The starting design is a 113-residue nanobody that lies against the β-strands of a DUF3006 domain-containing protein from Chitinophaga, using framework residues as well as its CDR loops.

Target sequence: MEQFTLDFDLDGKGYIVVVTPQTMPDGTIYNARLEDLDIRFLPAEDGSLLPVSTTGADPRLLNAIATRILERVNAKNRGKDMGSIP

Starting nanobody: DVQLVESGGGLVQPGGSLRLSCAASESISSIPIIAWYRQGPGEQRELVAVIFSTGTISYADSVKGRFTISRDNAKNMVYLLMSNLRPEDTAVYYCNRRKNDPWGQGTQVTVSS

A model of the two together, with the target as the first chain:
């Protein structure tokens, strides 16, 4: 899966996040680059993404990024399938 | 406080090329992110390309392979080289450090057959 960009608002502030998927034997890791920090998201068994190396990062921002990564990934899969809408 | 001013827009034919410029009032090496956005008639503003001071570059799917973002630290400029232009690229183009209000005036690009 190729690199993609998230562009969204949270609490009136705009965020640009460049996400680089990294396929591993155990699943796909998502490396998120922001203006002032890098966040690695690991896949969990329940299908969620677990942020790591996030000292001082706002949990609401972390959740917003994780949610949008999953939405983008699901949208790409749905585009291929053409039949699924959440 | 950094000022970014867009220029270089104009009228071009489909398949043509155009280079947009984003002039910064301060050193761009100290600006973590500079991005190009566009807004077509009746459309929402969308991200087109982004360049980080760390060298990371990303493009919207609709422009990949046709547009190139670059920076010139010596001139405090960020550029968007647009190639193989299509009518759907018609929009006002904006550069911004992040998605904030207010936006600049933008520069109009019109691709007309």
């Amino acid at each position: 899966m190729e690199q993609f960009t998230l562009d969204f608002d949270l609490d009136g502030k705009g965020y640009i996040v460049v996400v680089t998927p990294q396929t591993m034997p155990d699943g796909t890791i998502y490396n998120a680059r922001l203006e002032d920090l890098d966040i690695r998201f690991l896949p969990a068994e329940d299908g969620s993404l677990l942020p790591v190396s996030t000292t001082g990062a706002d949990p609401r921002l972390l959740n917003a990024i994780a949610t949008r990564i999953l939405e983008r990934v699901n949208a790409k899969n749905r585009g291929k399938d053409m039949g699924s809408i959440p | 406080d950094v000022q970014l001013v867009e220029s270089g827009g104009g009228l071009v034919q489909p398949g043509g090329s155009l280079r947009l410029s984003c002039a910064a009032s301060e050193s761009i090496s100290s600006i973590p992110i500079i991005a190009w956005y566009r807004q077509g008639p009746g459309e929402q503003r969308e991200l087109v390309a982004v360049i980080f001071s760390t060298g990371t570059i990303s493009y919207a799917d609709s422009v990949k392979g046709r547009f190139t973002i670059s920076r010139d630290n010596a001139k405090n400029m960020v550029y968007l080289l647009m190639s193989n232009l299509r009518p759907e690229d018609t929009a006002v183009y904006y550069c911004n450090r992040r998605k904030n209000d207010p936006w600049g005036q933008g520069t109009q690009v019109t691709v007309s057959s």

The structures and all effects on binding described here are computed, not measured. Residues are numbered sequentially along each chain, without an antibody numbering scheme.

In CDR2, the binder's Val50, Phe52 and Thr56 cover a largely hydrophobic patch formed by the target's Ile16, Val18, Arg33 and Leu34. Beside them, Ile57 makes a backbone hydrogen bond to target Gln3, and Ser58 hydrogen-bonds to target Thr5. From the framework, Tyr37 hydrogen-bonds to target Asp7, Leu47 rests on target Thr5, and Lys64 pairs with target Glu2. Pro32 and Ile33 of CDR1 lean on target Glu35, while Arg98 of CDR3 sits near the like charge of target Lys13. Each step alters the running best, initially this design, and is compared with it.

Swap in p.Ile33Val/p.Thr54Asp and the nanobody ends up a stronger predicted binder. Thr54 only grazes target Arg33, whereas Asp54 forms a salt bridge with it. The smaller Val33 makes only light contact with target Ile16 and Glu35. CDR3 also adjusts: Arg98 leaves target Lys13 for Gly14, Lys99 hydrogen-bonds to the backbone of target Asp7, and Asn100 meets target Asp9. The new charge pair is a plausible contributor, though the substitutions are not separated here. Both are carried forward.

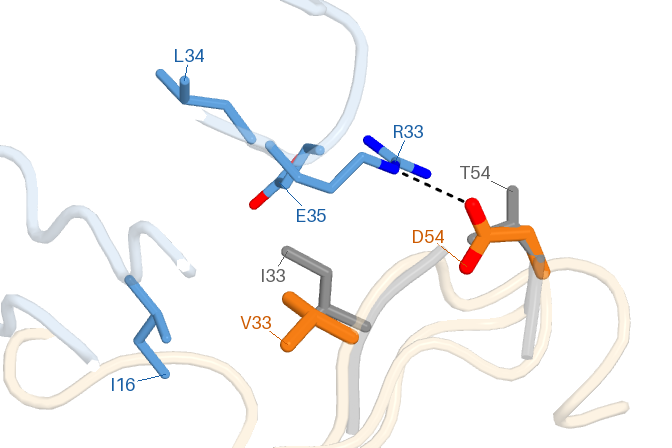
Close-up of p.Ile33Val/p.Thr54Asp, with old side chains in gray, new ones in orange, and target Ile16, Arg33, Leu34 and Glu35 in blue. Only one of the repeated predictions is pictured each time, with dashes for its possible hydrogen bonds; a bond that most other predictions lack is treated as absent in the text.

Following p.Pro32Leu/p.Phe52Tyr/p.Ser58Lys, the modelled complex shows severely impaired binding, with no reliable placement of the nanobody. Tyrosine adds a hydroxyl to a ring lying on target Val18, Arg33 and Leu34, lysine replaces the short partner of target Thr5, and leucine removes a proline's constraint from CDR1. Any of these could be responsible, and none is kept.

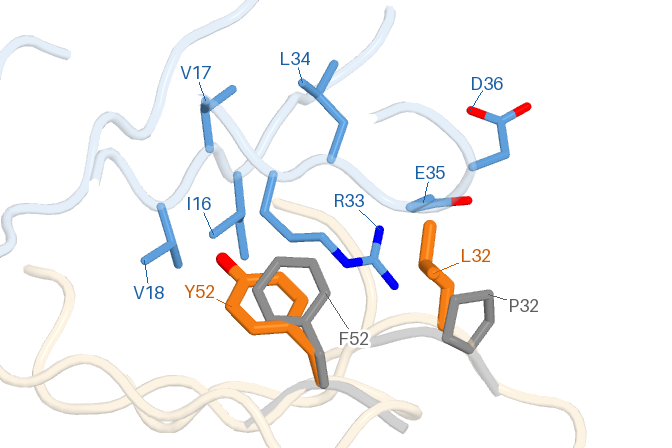
The p.Phe52Tyr and p.Pro32Leu substitutions, laid onto the earlier pose near target Val18, Arg33, Leu34 and Glu35.

If the binder is given p.Thr56Ile/p.Ile57Ser/p.Arg97Leu, it is expected to bind far worse. No dependable pose emerges, and the variant is dropped. In the running best, Thr56 rests on target Val18, while Ile57 and Arg97 only brush target Gln3 and Ile16. Such light contacts do not explain so large a loss, which may instead involve the shape of the binder's loops.

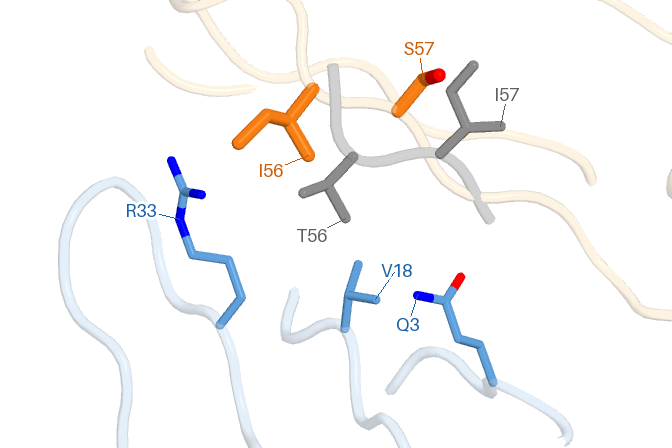
The p.Thr56Ile and p.Ile57Ser substitutions beside target Gln3, Val18 and Arg33.

Incorporating p.Asp54Leu/p.Ile57Pro is predicted to reduce affinity sharply, and leaves the binding mode uncertain. Leucine cannot keep the salt bridge to target Arg33. Proline lacks an amide hydrogen and may distort the binder's backbone where it runs beside target Gln3. The pair is discarded.

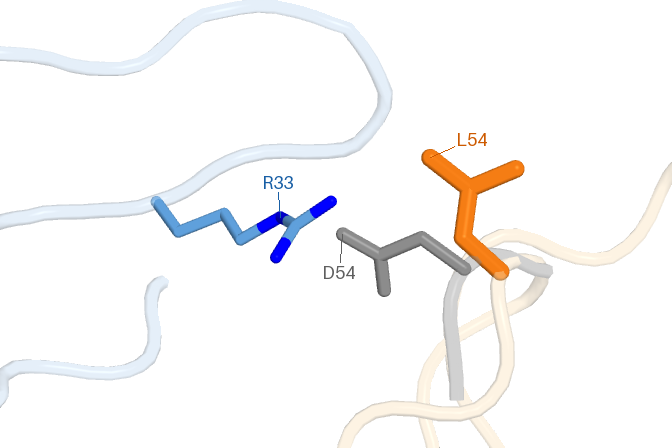
The p.Asp54Leu substitution next to target Arg33.

The p.Asp54Ser/p.Lys99Arg pair leaves the binder, by prediction, about as potent as the running best. Ser54 holds target Arg33 by a hydrogen bond in place of the salt bridge. Arg99 keeps the lysine's bond to the backbone of target Asp7 and adds salt bridges to Asp7 and Asp9. A loss at one site may offset a gain at the other, or both may matter little. The running best stands.

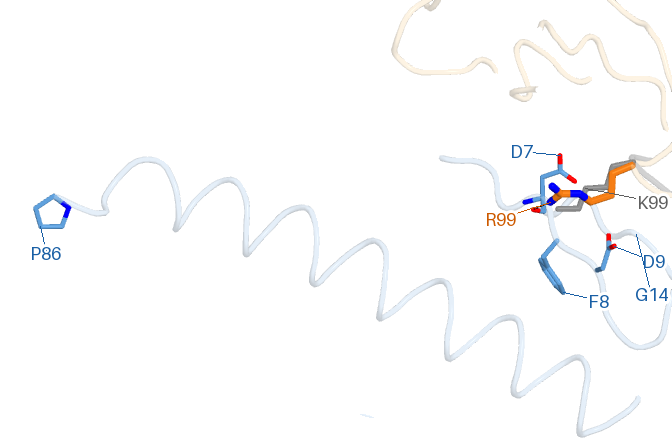
The p.Lys99Arg substitution among target Asp7, Phe8, Asp9 and Gly14.

For p.Ser58Asp, the computed result is a gain over the running best. Serine hydrogen-bonds to target Thr5 and touches Val18. Aspartate keeps both contacts and adds hydrogen bonds to target Gln3 and the backbone of Thr5. The binder's Ile57 also regains its backbone bond to Gln3. A short side chain with two accepting oxygens seems well matched to the donors along this target strand, and Asp58 is carried forward.

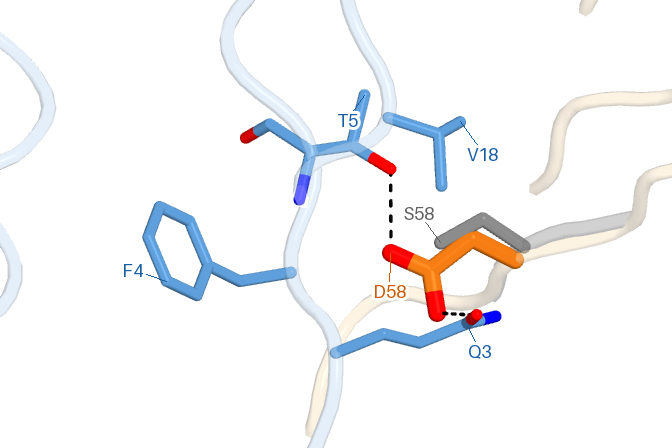
The p.Ser58Asp substitution against target Gln3, Phe4, Thr5 and Val18.

Swap in p.Asp58Phe and the nanobody ends up a much weaker predicted binder, without a well-defined pose. A phenyl ring cannot replace the hydrogen bonds to target Gln3 and Thr5, and it probably crowds the strand. Despite the nearby target Val18, the site appears to favor a small polar group. Asp58 stays.

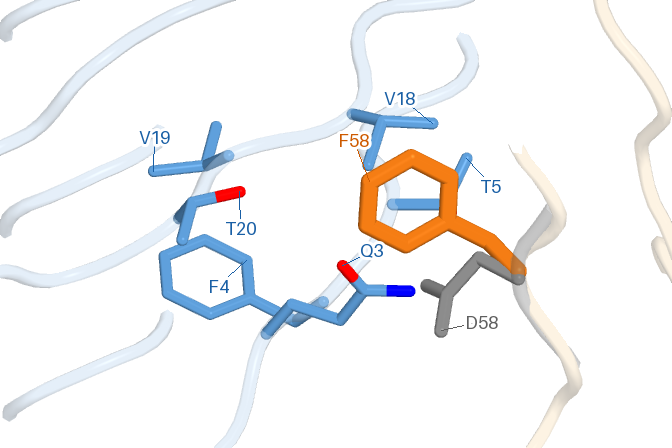
The p.Asp58Phe substitution, laid onto the earlier pose near target Gln3, Thr5 and Val18.

Following p.Val50Ile/p.Asp54Tyr/p.Arg97Leu, the complex shows greatly impaired binding in the prediction and no settled arrangement. Ile50 adds bulk where valine already meets target Ile16, and Tyr54 gives up the charge pairing with target Arg33. Leu97 now appears in a second heavy loss, but never alone, so its role is unresolved. All three are dropped.

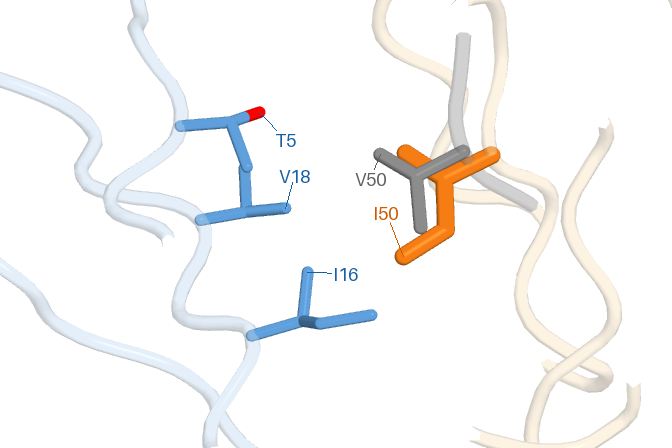
The p.Val50Ile substitution near target Thr5, Ile16 and Val18.

Given p.Pro32Ile/p.Asp58Ser, the binder is expected to bind the target far worse. Ile32 touches target Glu35 as proline does. Ser58 keeps one hydrogen bond to target Thr5 but loses those to its backbone and to Gln3. The binder's Ile57 also loses its bond to Gln3, and Thr56 slips off target Val18. This fits the earlier benefit of Asp58, although Ile32 may add to the damage. Neither is kept.

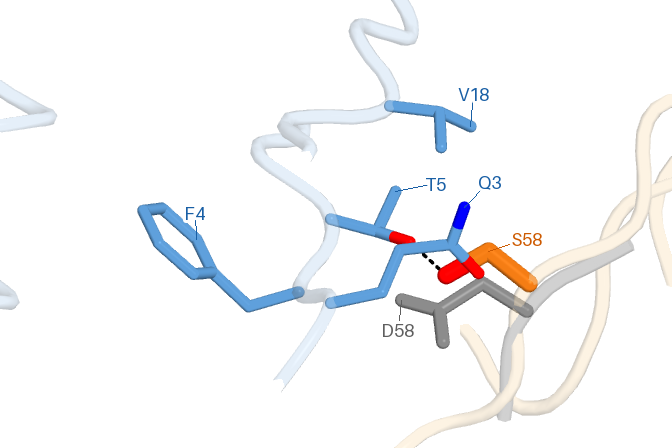
The p.Asp58Ser substitution beside target Gln3, Phe4, Thr5 and Val18.

Incorporating p.Ile57Ser/p.Asp58Arg is computed to lower affinity steeply, and no trustworthy pose remains. Arginine puts a long hydrogen-bond donor where a compact acceptor engages target Gln3 and Thr5. Ser57 could in principle keep the backbone bond to Gln3, but might hold the binder's strand less firmly. The variant is set aside.

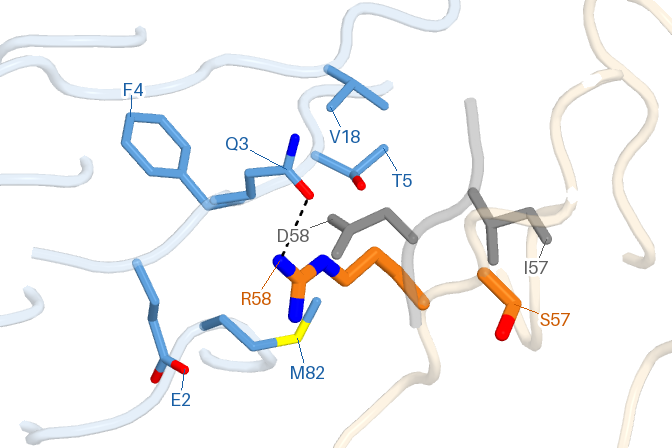
The p.Asp58Arg and p.Ile57Ser substitutions near target Glu2, Gln3, Thr5 and Val18.

The p.Pro32Asn/p.Arg98Trp/p.Lys99Leu set renders the binder far less potent in the model, with its position on the target unresolved. In the running best, Arg98 now pairs with target Glu35, and Lys99 lies along target Asp7, Phe8 and Asp9. Removing both positive charges from this acidic surface is a plausible cause, though tryptophan's bulk or Asn32 could also matter. None is retained.

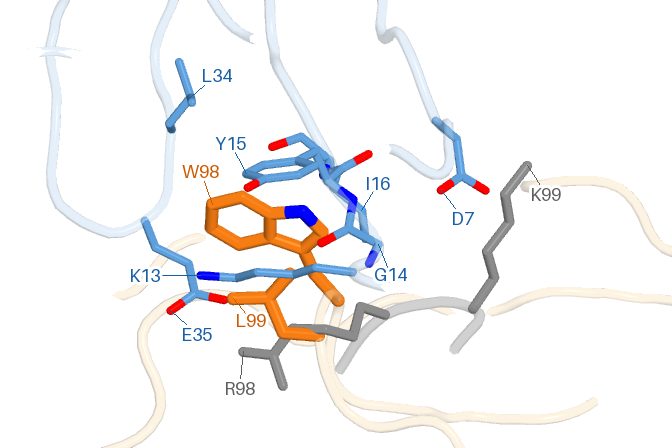
The p.Arg98Trp and p.Lys99Leu substitutions, laid onto the earlier pose near target Asp7, Lys13, Gly14 and Glu35.

For p.Phe52Met/p.Lys99Asp, the predicted result is parity with the running best. Flexible, nonpolar Met52 still covers target Val18 and Arg33, trading Leu34 for Ile16. Asp99 leaves the acidic strand and pairs with target Lys13, while the binder's Arg98 switches from target Glu35 to Asp7. CDR3 apparently accommodates the charge reversal by exchanging partners. With no net gain, the pair is not adopted.

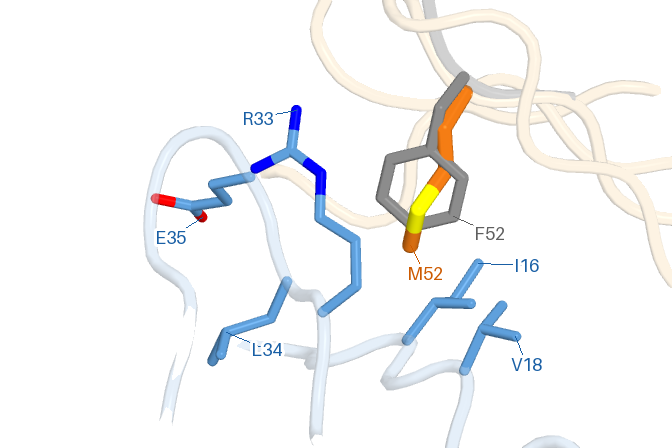
The p.Phe52Met substitution over target Ile16, Val18, Arg33 and Leu34.

Swap in p.Pro32Lys and the nanobody is predicted to bind much like the running best. Lysine preserves the contact with target Glu35 and adds a salt bridge to Asp36, while the binder's Asp61 pairs with target Lys76. Exposed salt bridges often barely repay the cost of displacing water, which may explain the even outcome. Pro32 remains in the running best.

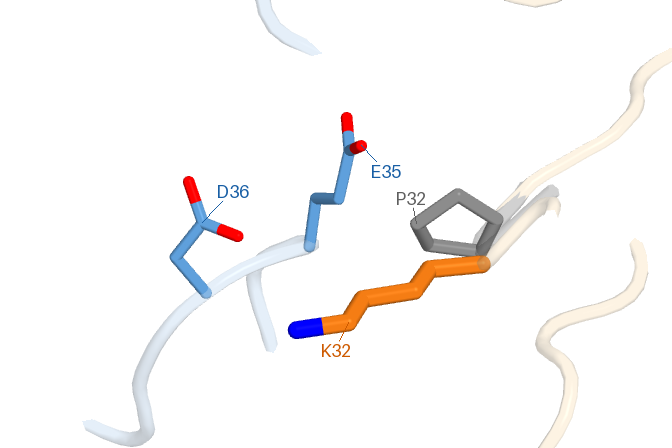
The p.Pro32Lys substitution beside target Glu35 and Asp36.

Following p.Phe52Val/p.Thr56Phe, the computed complex shows badly impaired binding and no credible pose. Both positions face target Val18. Valine probably cannot span the patch as phenylalanine or methionine does, and a ring at position 56 may be too large for its place. The variant is discarded.

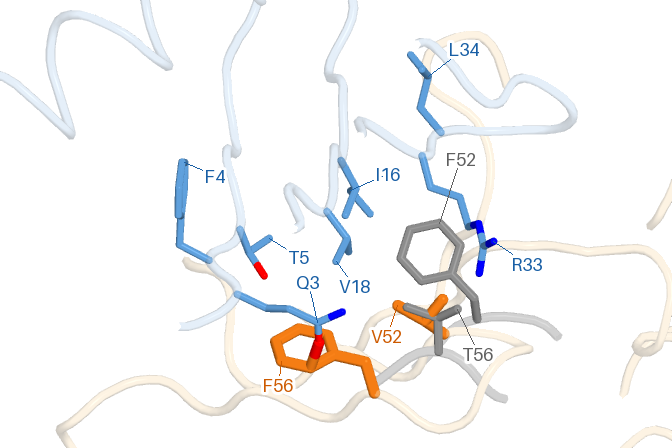
The p.Phe52Val and p.Thr56Phe substitutions near target Ile16, Val18, Arg33 and Leu34.

If the binder is given p.Thr56Ile/p.Lys99Arg, it is expected to bind the target better. Isoleucine keeps threonine's branched shape but is wholly nonpolar, and extends the contact from target Val18 to Arg33. Arg99 makes essentially the lysine's contacts with target Asp7, Phe8 and Asp9. The contacts hint at improved packing around Ile56, without isolating it, and suggest that the earlier loss with Ile56 arose from its companions. Both substitutions are carried forward.

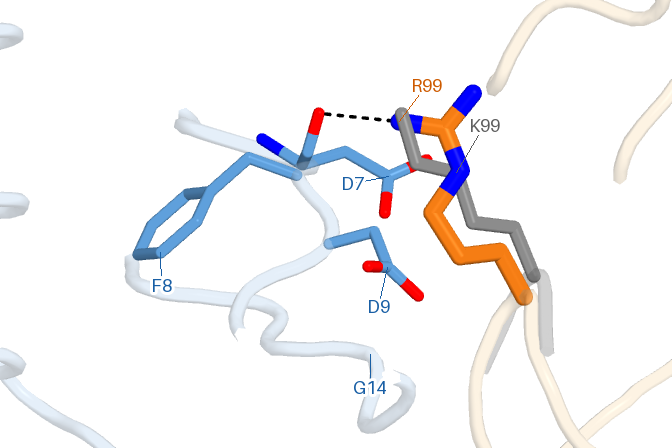
The p.Lys99Arg substitution along target Asp7, Phe8, Asp9 and Gly14.

Incorporating p.Pro32Lys/p.Ile34Val/p.Asp101Leu is predicted to boost affinity. Lys32 again pairs with target Asp36, while binder positions 34 and 101 have no lasting target contact before or after. Elsewhere, the binder's Val33 settles on target Glu35 and Arg99 gains a salt bridge to target Asp9. Since Lys32 alone made little difference earlier, the other two may help indirectly by positioning the loops, though the background has also changed. All three are kept.

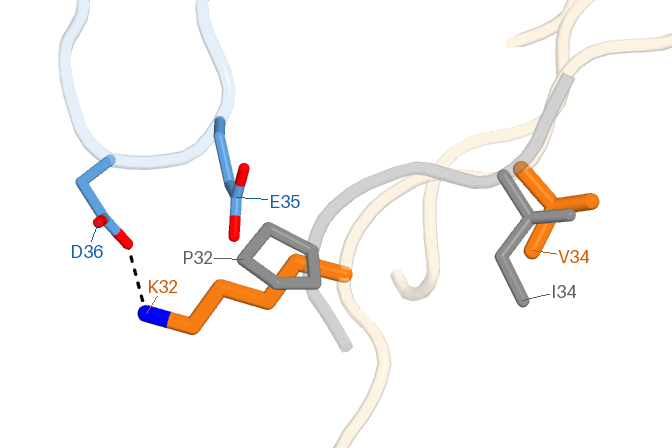
The p.Pro32Lys and p.Ile34Val substitutions, shown with target Glu35 and Asp36.

The p.Lys32Ile/p.Asp58Asn/p.Arg99Thr combination leaves the binder far less potent by prediction. Ile32 loses the salt bridge to target Asp36. Asn58 still hydrogen-bonds to target Gln3 and Thr5, but no longer to the Thr5 backbone. Thr99 replaces arginine's broad contact along the strand with a hydrogen bond to target Asp9. Three sites are thinned at once, so their shares cannot be told apart, and the variant is dropped.

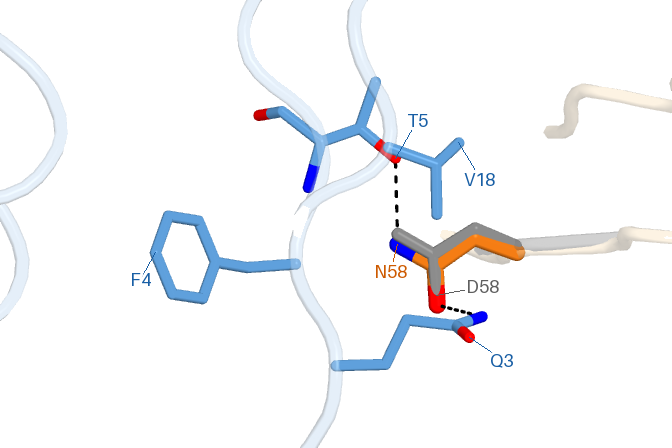
The p.Asp58Asn substitution against target Gln3, Phe4, Thr5 and Val18.

For p.Phe52Ala/p.Arg99Val/p.Asn100Ala, the computed result is a large loss, with no convincing placement. Ala52 removes the ring covering target Val18, Arg33 and Leu34. Val99 cannot pair with target Asp9, and Ala100 lacks the side-chain amide of Asn100, a residue that hydrogen-bonds to the backbone of target Gly14. Both CDR2 and CDR3 probably lose their hold, and the running best is unchanged.

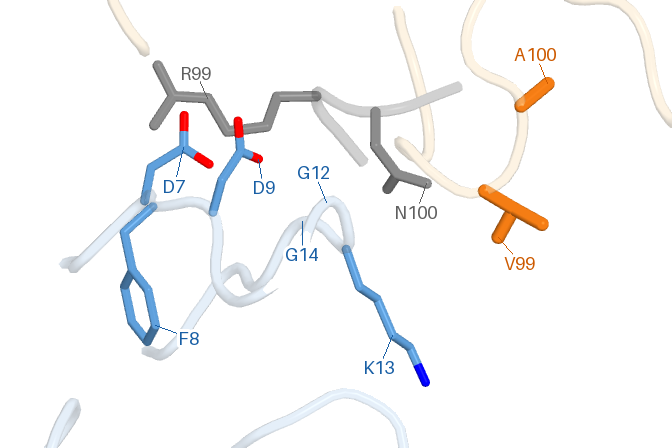
The p.Arg99Val and p.Asn100Ala substitutions, laid onto the earlier pose near target Asp7, Asp9, Lys13 and Gly14.

Swap in p.Asp54Gly and the nanobody ends up a weaker predicted binder. The salt bridge to target Arg33 disappears, and glycine makes no persistent contact in its place. This single substitution supports a contribution from the aspartate, though added loop flexibility may also count. Asp54 is retained.

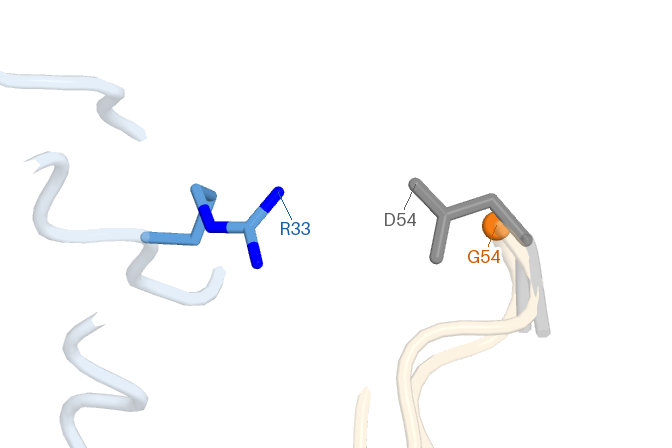
The p.Asp54Gly substitution next to target Arg33.

The best design overall carries p.Pro32Lys/p.Ile33Val/p.Ile34Val/p.Thr54Asp/p.Thr56Ile/p.Ser58Asp/p.Lys99Arg/p.Asp101Leu. It is predicted to bind far better than the starting nanobody, through a confidently modelled interface.

Final nanobody: DVQLVESGGGLVQPGGSLRLSCAASESISSIKVVAWYRQGPGEQRELVAVIFSDGIIDYADSVKGRFTISRDNAKNMVYLLMSNLRPEDTAVYYCNRRRNLPWGQGTQVTVSS

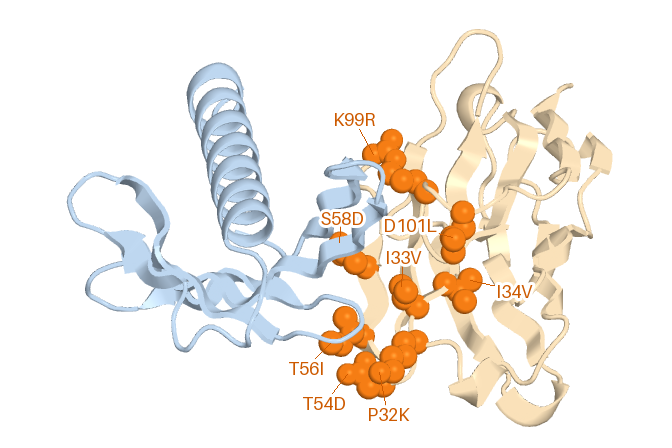
The whole final complex, with the target in pale blue, the binder in pale orange and the side chains that differ from the start as orange spheres.

Against this target, the predictions favor a nonpolar center bordered by well-placed polar groups. The clearest preferences are for aspartate at binder position 58, accepting hydrogen bonds from target Gln3 and Thr5, and at position 54, pairing with target Arg33. Over target Ile16, Val18 and Arg33, the favored set is Val50, a sizeable nonpolar residue at 52 (phenylalanine, or perhaps methionine) and Ile56.

Around this center, the binder's Lys32, Arg98 and Arg99 meet the target's Asp36, Glu35 and Asp9, although positions 32 and 99 allow some alternatives. Asn100 holds the backbone of target Gly14, and the unaltered framework residues Tyr37, Leu47, Asp61 and Lys64 complete the interface.

The predictions argue against phenylalanine at 58 and glycine at 54, each tested alone. With less certainty, since these come only in combinations, they also disfavor basic residues at 58, bulky side chains at 54, small ones at 52, replacing Ile57 or Arg97, and making positions 98 and 99 both hydrophobic.